The target is holo-[acyl-carrier-protein] synthase from the Microgenomates group.

Target sequence: MKIACGVDLVYLPRFKKSLKNGGDNFLRRIYHDKELKKTDTAHLAGIFAAKEAVIKALSLPVDSWQDISIDYKSNGAPEVKILSLKSSILNHSLSISHDGNYVIAQFTALY

Starting nanobody: QVQLVESGGGLVQAGGSLRLSCAASGSLAGLGEMGWYRQAPGKQRELVAAITSGGRTTYADSVKGRFTISRDNAKNTVYLQMNSLKPGDTAVYYCNLFRVIRSDYYEYWGQGTQVTVSS

Modelled complex:
């Protein structure tokens, strides 16, 4: 039994600049349509941070954003699905936190 | 800086084939999604095919089944095999590299290679 962990910290002003500069191409490459129902910067940055945390934890290719899907429960807790899973993952957990100009996501998996 | 250099364009009769190559050089070359876009005179540049560093491919509907994108990560090179070419495929073909580092968006373009398909 092994543990994988990944964390990603996003500076919102930098993320907002990339969102503006990359436009639709940025969105289409990183997000699924269902992830774009809310488009405020902090929400999108949270999803991006979550995907980056998953990529780091599982050593996925750096551009694997479309292989990962983020959703939210009714209580606001995030859920993650890894669409390109190559190995057995026994369990995993994702958390996202916002404070000021920062968003942080942590992903942990047992496998 | 990343530099992208295309090759393999030219003149070909309808029904023919061409293979485009794009070599990436410079710092961080080959780290990201690479692809081919094309632009015909008077038209907007459009996606033709893209391939992620992990090998996931995307194709425009107009080229599915006729074009194949592949990459050699060791050589930082992406290829486009174009079969069953049609006059409507005539365009300048541009290599593209897309990446995000620490939430910063980066996009790089080659200078383009002309593909001309005669009827």
């Amino acid at each position: 039994m092994k543990i994988a962990c990944g964390v990603d910290l996003v500076y919102l002003p930098r993320f907002k600049k990339s969102l503006k500069n990359g436009g639709d191409n940025f969105l289409r490459r990183i997000y699924h349509d269902k992830e774009l129902k809310k488009t405020d910067t902090a929400h999108l940055a949270g999803i991006f941070a979550a995907k980056e945390a998953v990529i780091k934890a599982l050593s996925l290719p750096v551009d694997s954003w479309q292989d990962i899907s983020i959703d939210y429960k009714s209580n606001g807790a995030p859920e993650v699905k890894i669409l390109s899973l190559k190995s057995s993952i026994l369990n995993h957990s994702l958390s996202i936190s916002h404070d000021g100009n920062y968003v942080i996501a942590q992903f942990t998996a047992l496998y | 800086q990343v530099q992208l250099v295309e090759s393999g364009g030219g003149l070909v009769q309808a029904g023919g084939s061409l293979r485009l190559s794009c070599a990436a050089s410079g710092s961080l070359a080959g780290l990201g999604e690479m692809g081919w876009y094309r632009q015909a005179p008077g038209k907007q540049r459009e996606l033709v095919a893209a391939i992620t560093s992990g090998g996931r491919t995307t194709y425009a509907d107009s080229v599915k089944g006729r074009f194949t994108i592949s990459r050699d990560n060791a050589k930082n090179t992406v290829y486009l095999q174009m079969n069953s070419l049609k006059p409507g495929d005539t365009a300048v073909y541009y290599c593209n590299l897309f990446r995000v580092i620490r939430s910063d968006y980066y996009e790089y373009w080659g200078q383009g290679t002309q593909v001309t398909v005669s009827s």

All structures and binding effects here are computational predictions, not experimental measurements.

## Trial 1

Binder Glu33 forms a salt bridge with target Arg29, binder Phe98 rests against target Arg29 and Trp65, and binder Ser103 touches target Phe15. Does p.Glu33Gln/p.Phe98Gln/p.Ser103Tyr sacrifice binding strength?

Result: Yes, predicted strength falls, so the starting nanobody remains the working design. Binder Tyr103 reaches target Val10 and Phe48, but position 98 loses target Trp65, and several polar links to target Arg29 disappear. The losses probably outweigh the new packing.

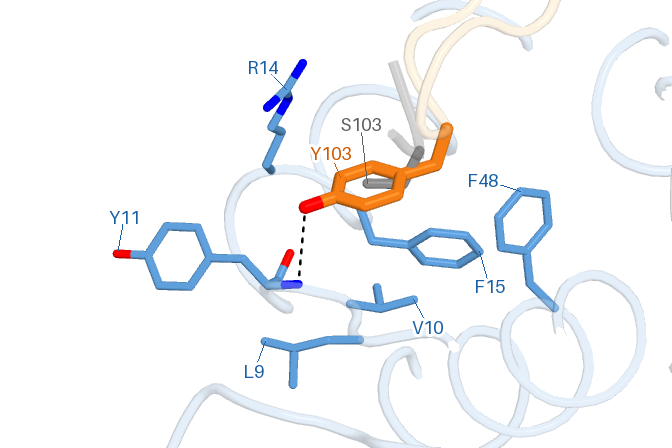
p.Ser103Tyr near target Val10, Phe15 and Phe48, with the old side chain gray, the new one orange and target residues blue. Dashes in these pictures mark polar contacts in a single prediction; the discussion ignores those that don't recur across predictions.

## Trial 2

Binder Gly32 grazes target Asp63, to which binder Ser53 hydrogen-bonds. Is the interaction likely to be reinforced by p.Gly32Tyr/p.Ser53Thr?

Result: No, it is predicted to be undermined. Binder Thr53 keeps the hydrogen bonds and binder Tyr32 meets target Val62, so the contacts do not explain the decline.

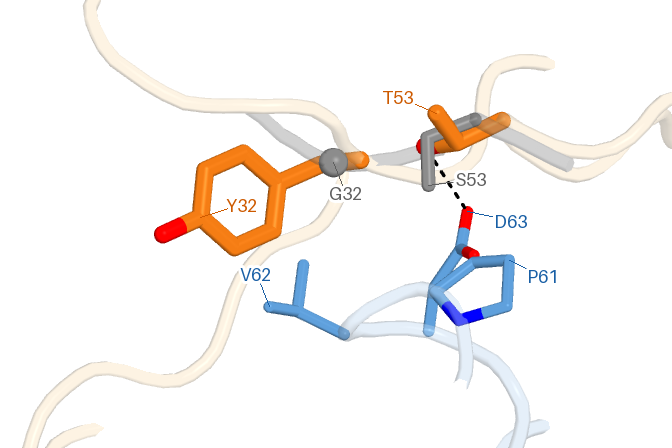
p.Gly32Tyr/p.Ser53Thr beside target Val62 and Asp63.

## Trial 3

Binder Gly32 and Ser53 adjoin target Asp63, while binder Arg56 and Asp104 form salt bridges with target Asp67 and Arg14, respectively. Claim: p.Gly32Phe/p.Ser53Gly/p.Arg56Ile/p.Asp104Gln improves on the working design. Agree or disagree?

Result: Disagree; predicted binding is worse. No reliable pose emerges, though removing both charge pairs may contribute.

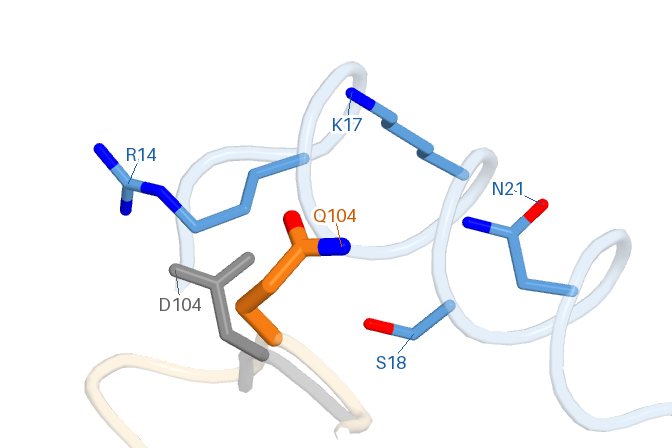
p.Asp104Gln near target Arg14 and Lys17.

## Trial 4

Binder Ser53 bonds to target Asp63, binder Phe98 contacts target Trp65, and binder Ser103 meets target Phe15. Does p.Ser53Asp/p.Phe98Glu/p.Ser103Asn sacrifice strength?

Result: Yes, the predicted loss is large, and the pose is uncertain. Acidic side chains plausibly suit neither the target's negative Asp63 nor its aromatic Trp65.

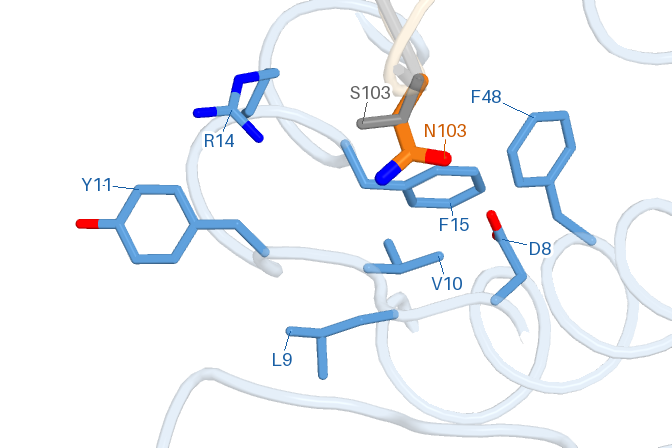
p.Ser103Asn, overlaid on the earlier pose, near target Phe15 and Phe48.

## Trial 5

Binder Ser53 and Ser103 hydrogen-bond to target Asp63 and Ser18, respectively. Is p.Ser53Val/p.Ser103Gln likely to reinforce the interaction?

Result: No, predicted binding is about the same, and the working design stays. Binder Gln103 bonds to the backbone of target Leu9 and Tyr11, perhaps offsetting the side-chain hydrogen bond lost at position 53.

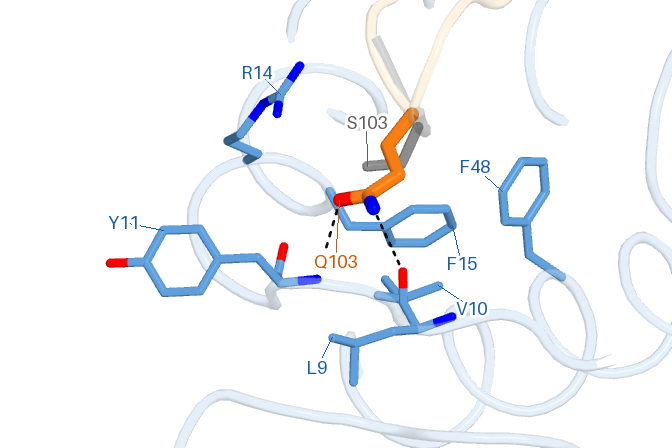
p.Ser103Gln near target Leu9, Val10 and Tyr11.

## Trial 6

Target Arg29 lies against binder Phe98 and pairs with binder Glu107. Claim: p.Phe98Asp/p.Glu107Tyr makes a better binder. Agree or disagree?

Result: Disagree; it is expected to bind worse. Its placement is unresolved, but losing both the phenyl ring and the salt bridge could be responsible.

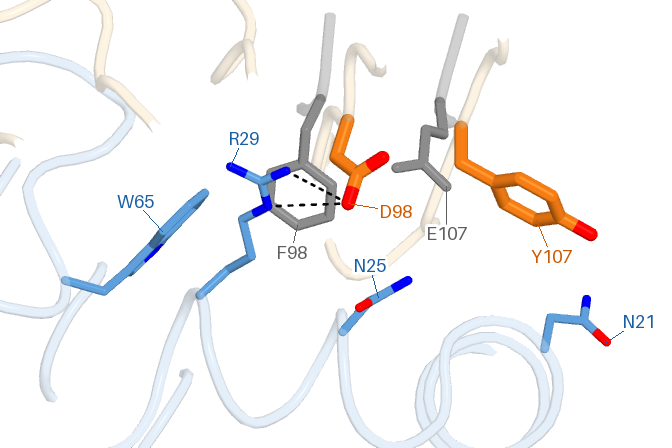
p.Phe98Asp/p.Glu107Tyr near target Arg29 and Trp65.

## Trial 7

Binder Thr52 and Ser53 both contact target Asp63. Does p.Thr52Met/p.Ser53Arg sacrifice strength?

Result: Yes, computed strength drops, despite a positive charge added near an acid. Without a dependable pose, the cause is unclear.

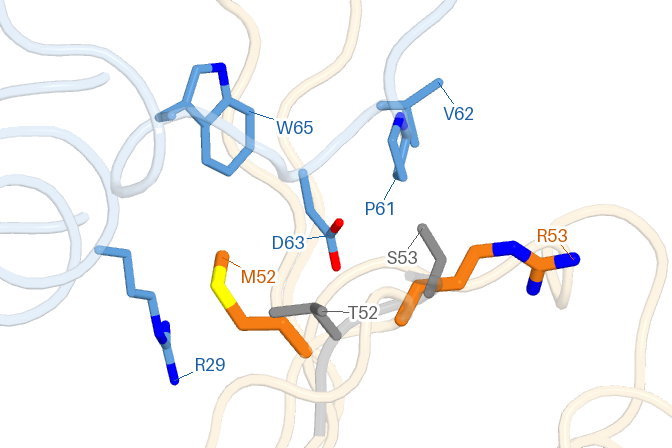
p.Thr52Met/p.Ser53Arg near target Asp63 and Trp65.

## Trial 8

Binder Thr52 and Ser53 meet target Asp63, and binder Asp104 pairs with target Arg14. Is p.Thr52Lys/p.Ser53Lys/p.Asp104Trp likely to reinforce the interaction?

Result: Yes, it is predicted to be reinforced, and this becomes the working design. Binder Trp104 spreads across target Arg14, Lys17, Ser18 and Asn21, while binder Lys52 bonds to the backbone of target Asp63. Broader packing and complementary charge may both help. Meanwhile, binder Glu33 loses its salt bridge and sits close to negative target Asp63.

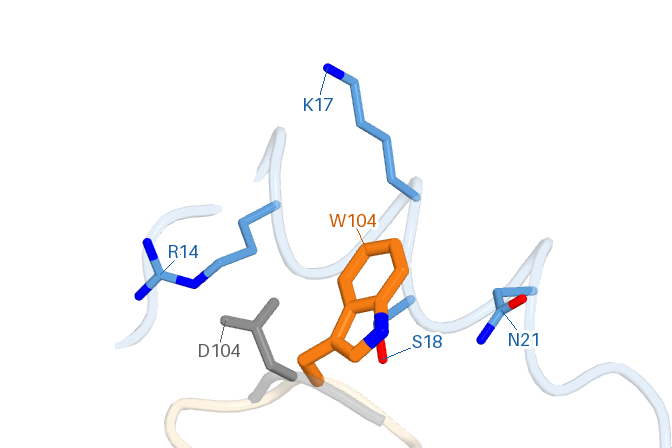
p.Asp104Trp beside target Arg14, Lys17, Ser18 and Asn21.

## Trial 9

Binder Glu33 and Lys52 neighbor target Asp63, while binder Ser103 and Tyr105 touch target Phe15 and Phe26, respectively. Claim: p.Glu33Asp/p.Lys52Arg/p.Ser103Gly/p.Tyr105Ser binds better. Agree or disagree?

Result: Disagree; predicted binding is far worse, with no trustworthy pose. Shrinking binder positions 103 and 105 together may remove too much packing.

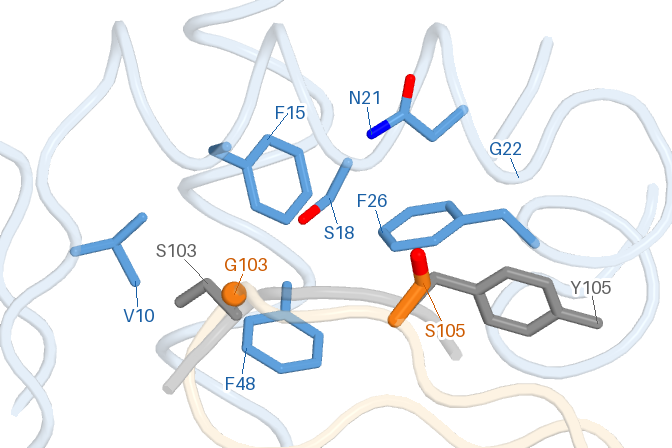
p.Ser103Gly/p.Tyr105Ser near target Phe15, Ser18 and Phe26.

## Trial 10

Binder Asn96, Tyr105 and Glu107 all make polar contacts with target Arg29. Does p.Asn96Ile/p.Tyr105Leu/p.Glu107Asp sacrifice strength?

Result: Yes, modelled strength falls sharply, and the pose is uncertain. Disturbing these partners at once may be costly, but no single substitution can be blamed.

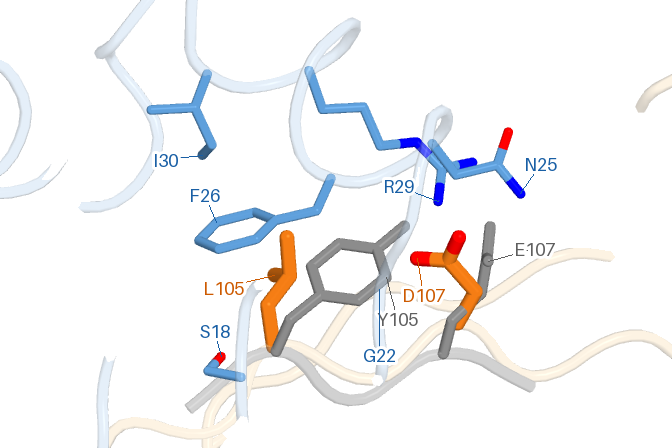
p.Tyr105Leu/p.Glu107Asp, overlaid on the earlier pose, near target Phe26 and Arg29.

## Trial 11

Binder Ser103 touches target Phe15, and binder Tyr105 hydrogen-bonds to target Arg29. Is p.Ser103Leu/p.Tyr105Phe likely to reinforce the interaction?

Result: No, it is predicted to be severely undermined. With no reliable pose, the bulkier leucine and the missing tyrosine hydroxyl are only possible causes.

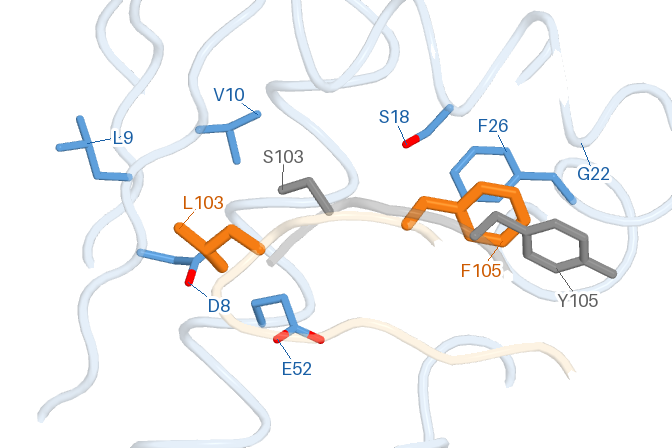
p.Ser103Leu/p.Tyr105Phe near target Val10, Ser18 and Phe26.

## Trial 12

Binder Glu33 neighbors target Asp63, binder Val100 nestles against target Phe48 and Trp65, and binder Tyr105 covers target Phe26. Claim: p.Glu33Arg/p.Val100Trp/p.Tyr105His binds better. Agree or disagree?

Result: Disagree; it is expected to bind far worse. The new contacts are uncertain, though tryptophan might overfill the space that valine occupies.

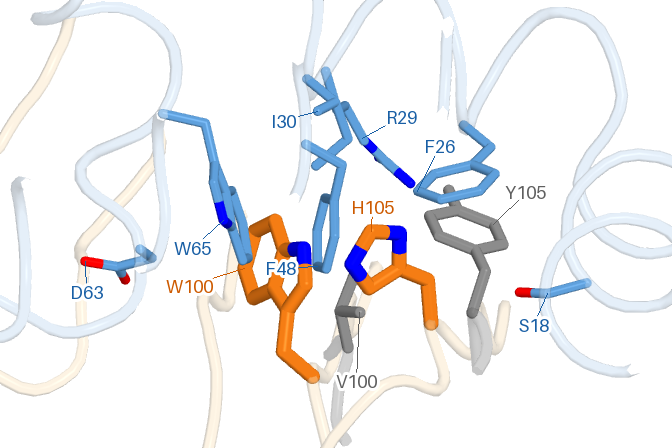
p.Val100Trp/p.Tyr105His, overlaid on the earlier pose, near target Phe26, Phe48 and Trp65.

## Trial 13

Binder Lys52 and Lys53 bond to target Asp63, binder Arg56 pairs with target Asp67, and binder Tyr105 bonds to target Arg29. Does p.Lys52Asn/p.Lys53Arg/p.Arg56Asn/p.Tyr105Trp sacrifice strength?

Result: Yes, the predicted loss is large. Binder Asn56 offers only a hydrogen bond in place of the salt bridge. Target Arg29 loses its bond to binder position 105 and its salt bridge with binder Glu107. Weaker charge pairing may contribute.

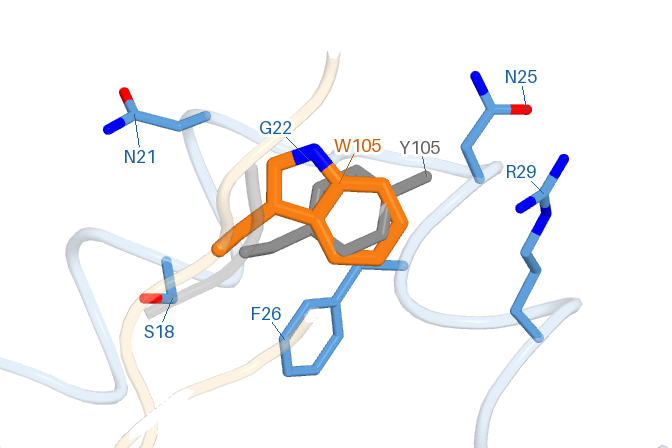
p.Tyr105Trp near target Asn25, Phe26 and Arg29.

## Trial 14

Binder Lys52 contacts target Asp63, binder Asn96 and Phe98 meet target Arg29, and binder Ser103 touches target Phe15. Is p.Lys52Ser/p.Asn96Phe/p.Phe98Gly/p.Ser103Tyr likely to reinforce the interaction?

Result: No, predicted binding is much weaker, and no clear pose emerges. Glycine at binder position 98 may leave a gap where the ring sat.

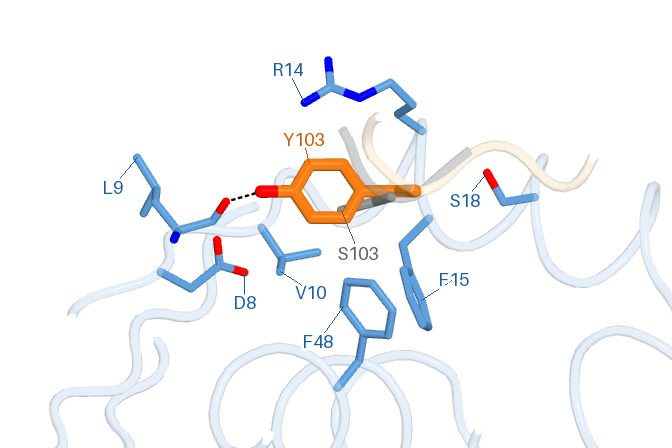
p.Ser103Tyr near target Val10, Phe15 and Phe48.

## Trial 15

Binder Trp104 and Tyr105 lie along the target's helical surface from Arg14 to Arg29. Claim: p.Trp104Ile/p.Tyr105Lys binds better. Agree or disagree?

Result: Disagree; computed binding is far worse. The pose is unresolved, but lysine may be a poor match for the target's nonpolar Phe26 and positive Arg29.

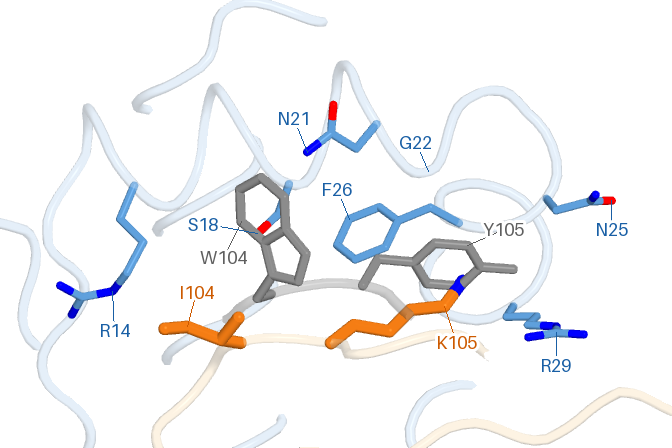
p.Trp104Ile/p.Tyr105Lys near target Arg14, Phe26 and Arg29.

## Trial 16

Binder Glu33 sits near target Asp63, another acid. Does p.Glu33Val sacrifice strength?

Result: No, predicted strength improves, and the substitution is kept. Binder Val33 rests against target Asp63. This isolated change probably helps by replacing charge repulsion with a small, neutral contact.

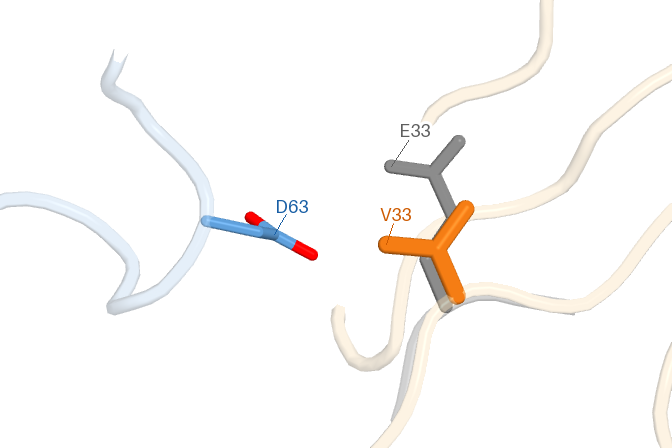
p.Glu33Val beside target Asp63.

## Trial 17

Binder Lys53 makes a backbone hydrogen bond to target Asp63, while binder Thr58 has no persistent target contact. Is p.Lys53Thr/p.Thr58Asp likely to reinforce the interaction?

Result: Yes, predicted binding strengthens, and both substitutions carry forward. Binder Thr53 adds packing and a side-chain hydrogen bond to target Asp63, although binder Lys52 loses its bond there. Binder Asp58 makes no lasting contact in this model, so threonine is the likelier contributor, though it is not tested alone.

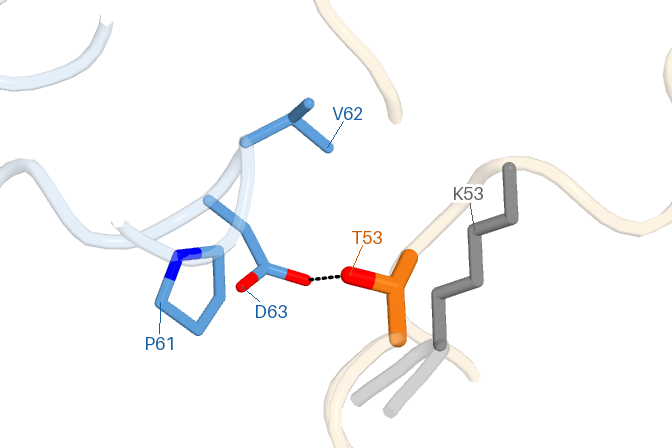
p.Lys53Thr near target Pro61, Val62 and Asp63.

## Trial 18

Binder Lys52 touches target Asp63, while binder Ser103, Trp104 and Tyr105 contact target Phe15, Arg14 and Phe26, respectively. Claim: p.Lys52Thr/p.Ser103Gly/p.Trp104Ile/p.Tyr105Leu binds better. Agree or disagree?

Result: Agree, it is predicted to bind better and becomes the working design. The pose shifts. Binder Thr52, Ile104 and Leu105 retain those partners, and binder Gly103 keeps a backbone bond to target Ser18. Binder Val33 gains packing with target Arg29 and a backbone bond to target Asp63, while binder Tyr37 switches from target Arg29 to Asn25.

The substitutions at 103, 104 and 105 each appeared earlier in much poorer variants. Their value therefore seems to depend on the surrounding sequence, perhaps because together these smaller residues let the binder settle differently.

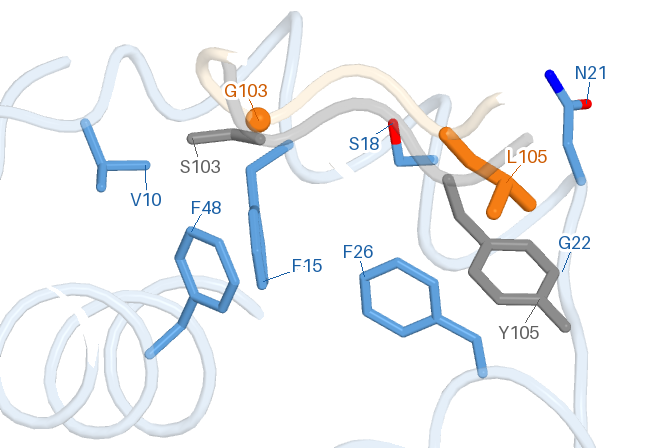
p.Ser103Gly/p.Tyr105Leu near target Phe15, Ser18 and Phe26.

## Trial 19

Binder Val33 touches target Arg29 and Asp63, and binder Arg99 has no regular target partner. Binder Arg102 makes a backbone bond to target Arg14, and binder Leu105 meets target Phe26. Does p.Val33Glu/p.Arg99Gln/p.Arg102Gly/p.Leu105Glu sacrifice strength?

Result: Yes, predicted strength falls, and the working design stays. In a shifted pose, binder Glu33 pairs with target Arg28 and Arg29, but binder Asp58 loses the salt bridge to target Arg29 that it has in the working design. Backbone bonds from binder positions 102 and 103 also vanish. These losses, plus a charge against target Phe26, may outweigh the gains.

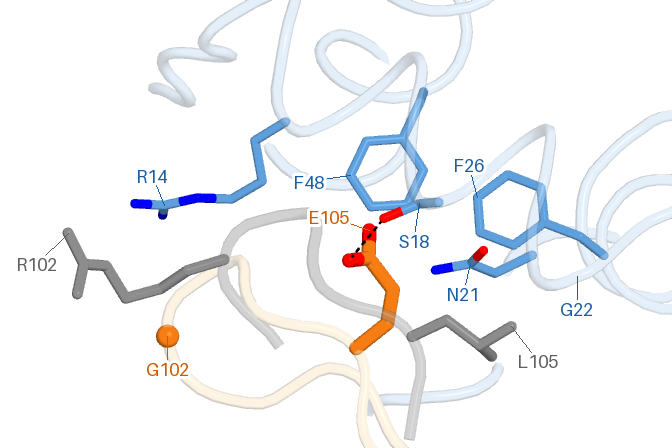
p.Arg102Gly/p.Leu105Glu near target Arg14, Ser18 and Phe26.

## What does this target want from a binder?

The best design comes from trial 18 and is predicted to bind far better than the start, with a confidently modelled interface. It carries p.Glu33Val/p.Ser53Thr/p.Thr58Asp/p.Ser103Gly/p.Asp104Ile/p.Tyr105Leu.

Final sequence: QVQLVESGGGLVQAGGSLRLSCAASGSLAGLGVMGWYRQAPGKQRELVAAITTGGRTDYADSVKGRFTISRDNAKNTVYLQMNSLKPGDTAVYYCNLFRVIRGILYEYWGQGTQVTVSS

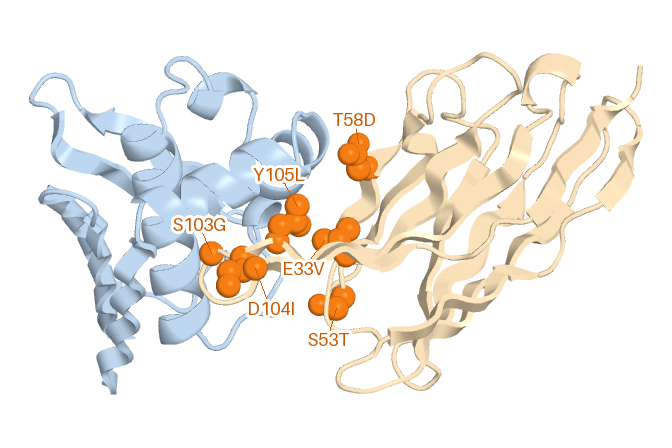
The final complex, with the target pale blue, the binder pale orange and side chains that differ from the start as orange spheres.

The predictions favor a nonpolar core in the binder's CDR3 loop, where Phe98, Val100 and Leu105 together cover target Phe26, Phe48 and Trp65. Alongside, binder Ile104 rests on target Arg14, and binder Arg102 and Gly103 make backbone bonds to target Arg14 and Ser18.

Around target Asp63, they favor compact, neutral binder residues: Val33, Thr52 and the hydrogen-bonding Thr53. Complementary charges complete the interface, with binder Arg56 facing target Asp67 and binder Asp58 facing target Arg28 and Arg29.

They most clearly disfavor an acid at binder position 33. Replacing binder Phe98 or Arg56, enlarging binder Val100 or putting a charge at binder position 105 also accompanies weaker predicted binding, although each is tested only alongside other substitutions.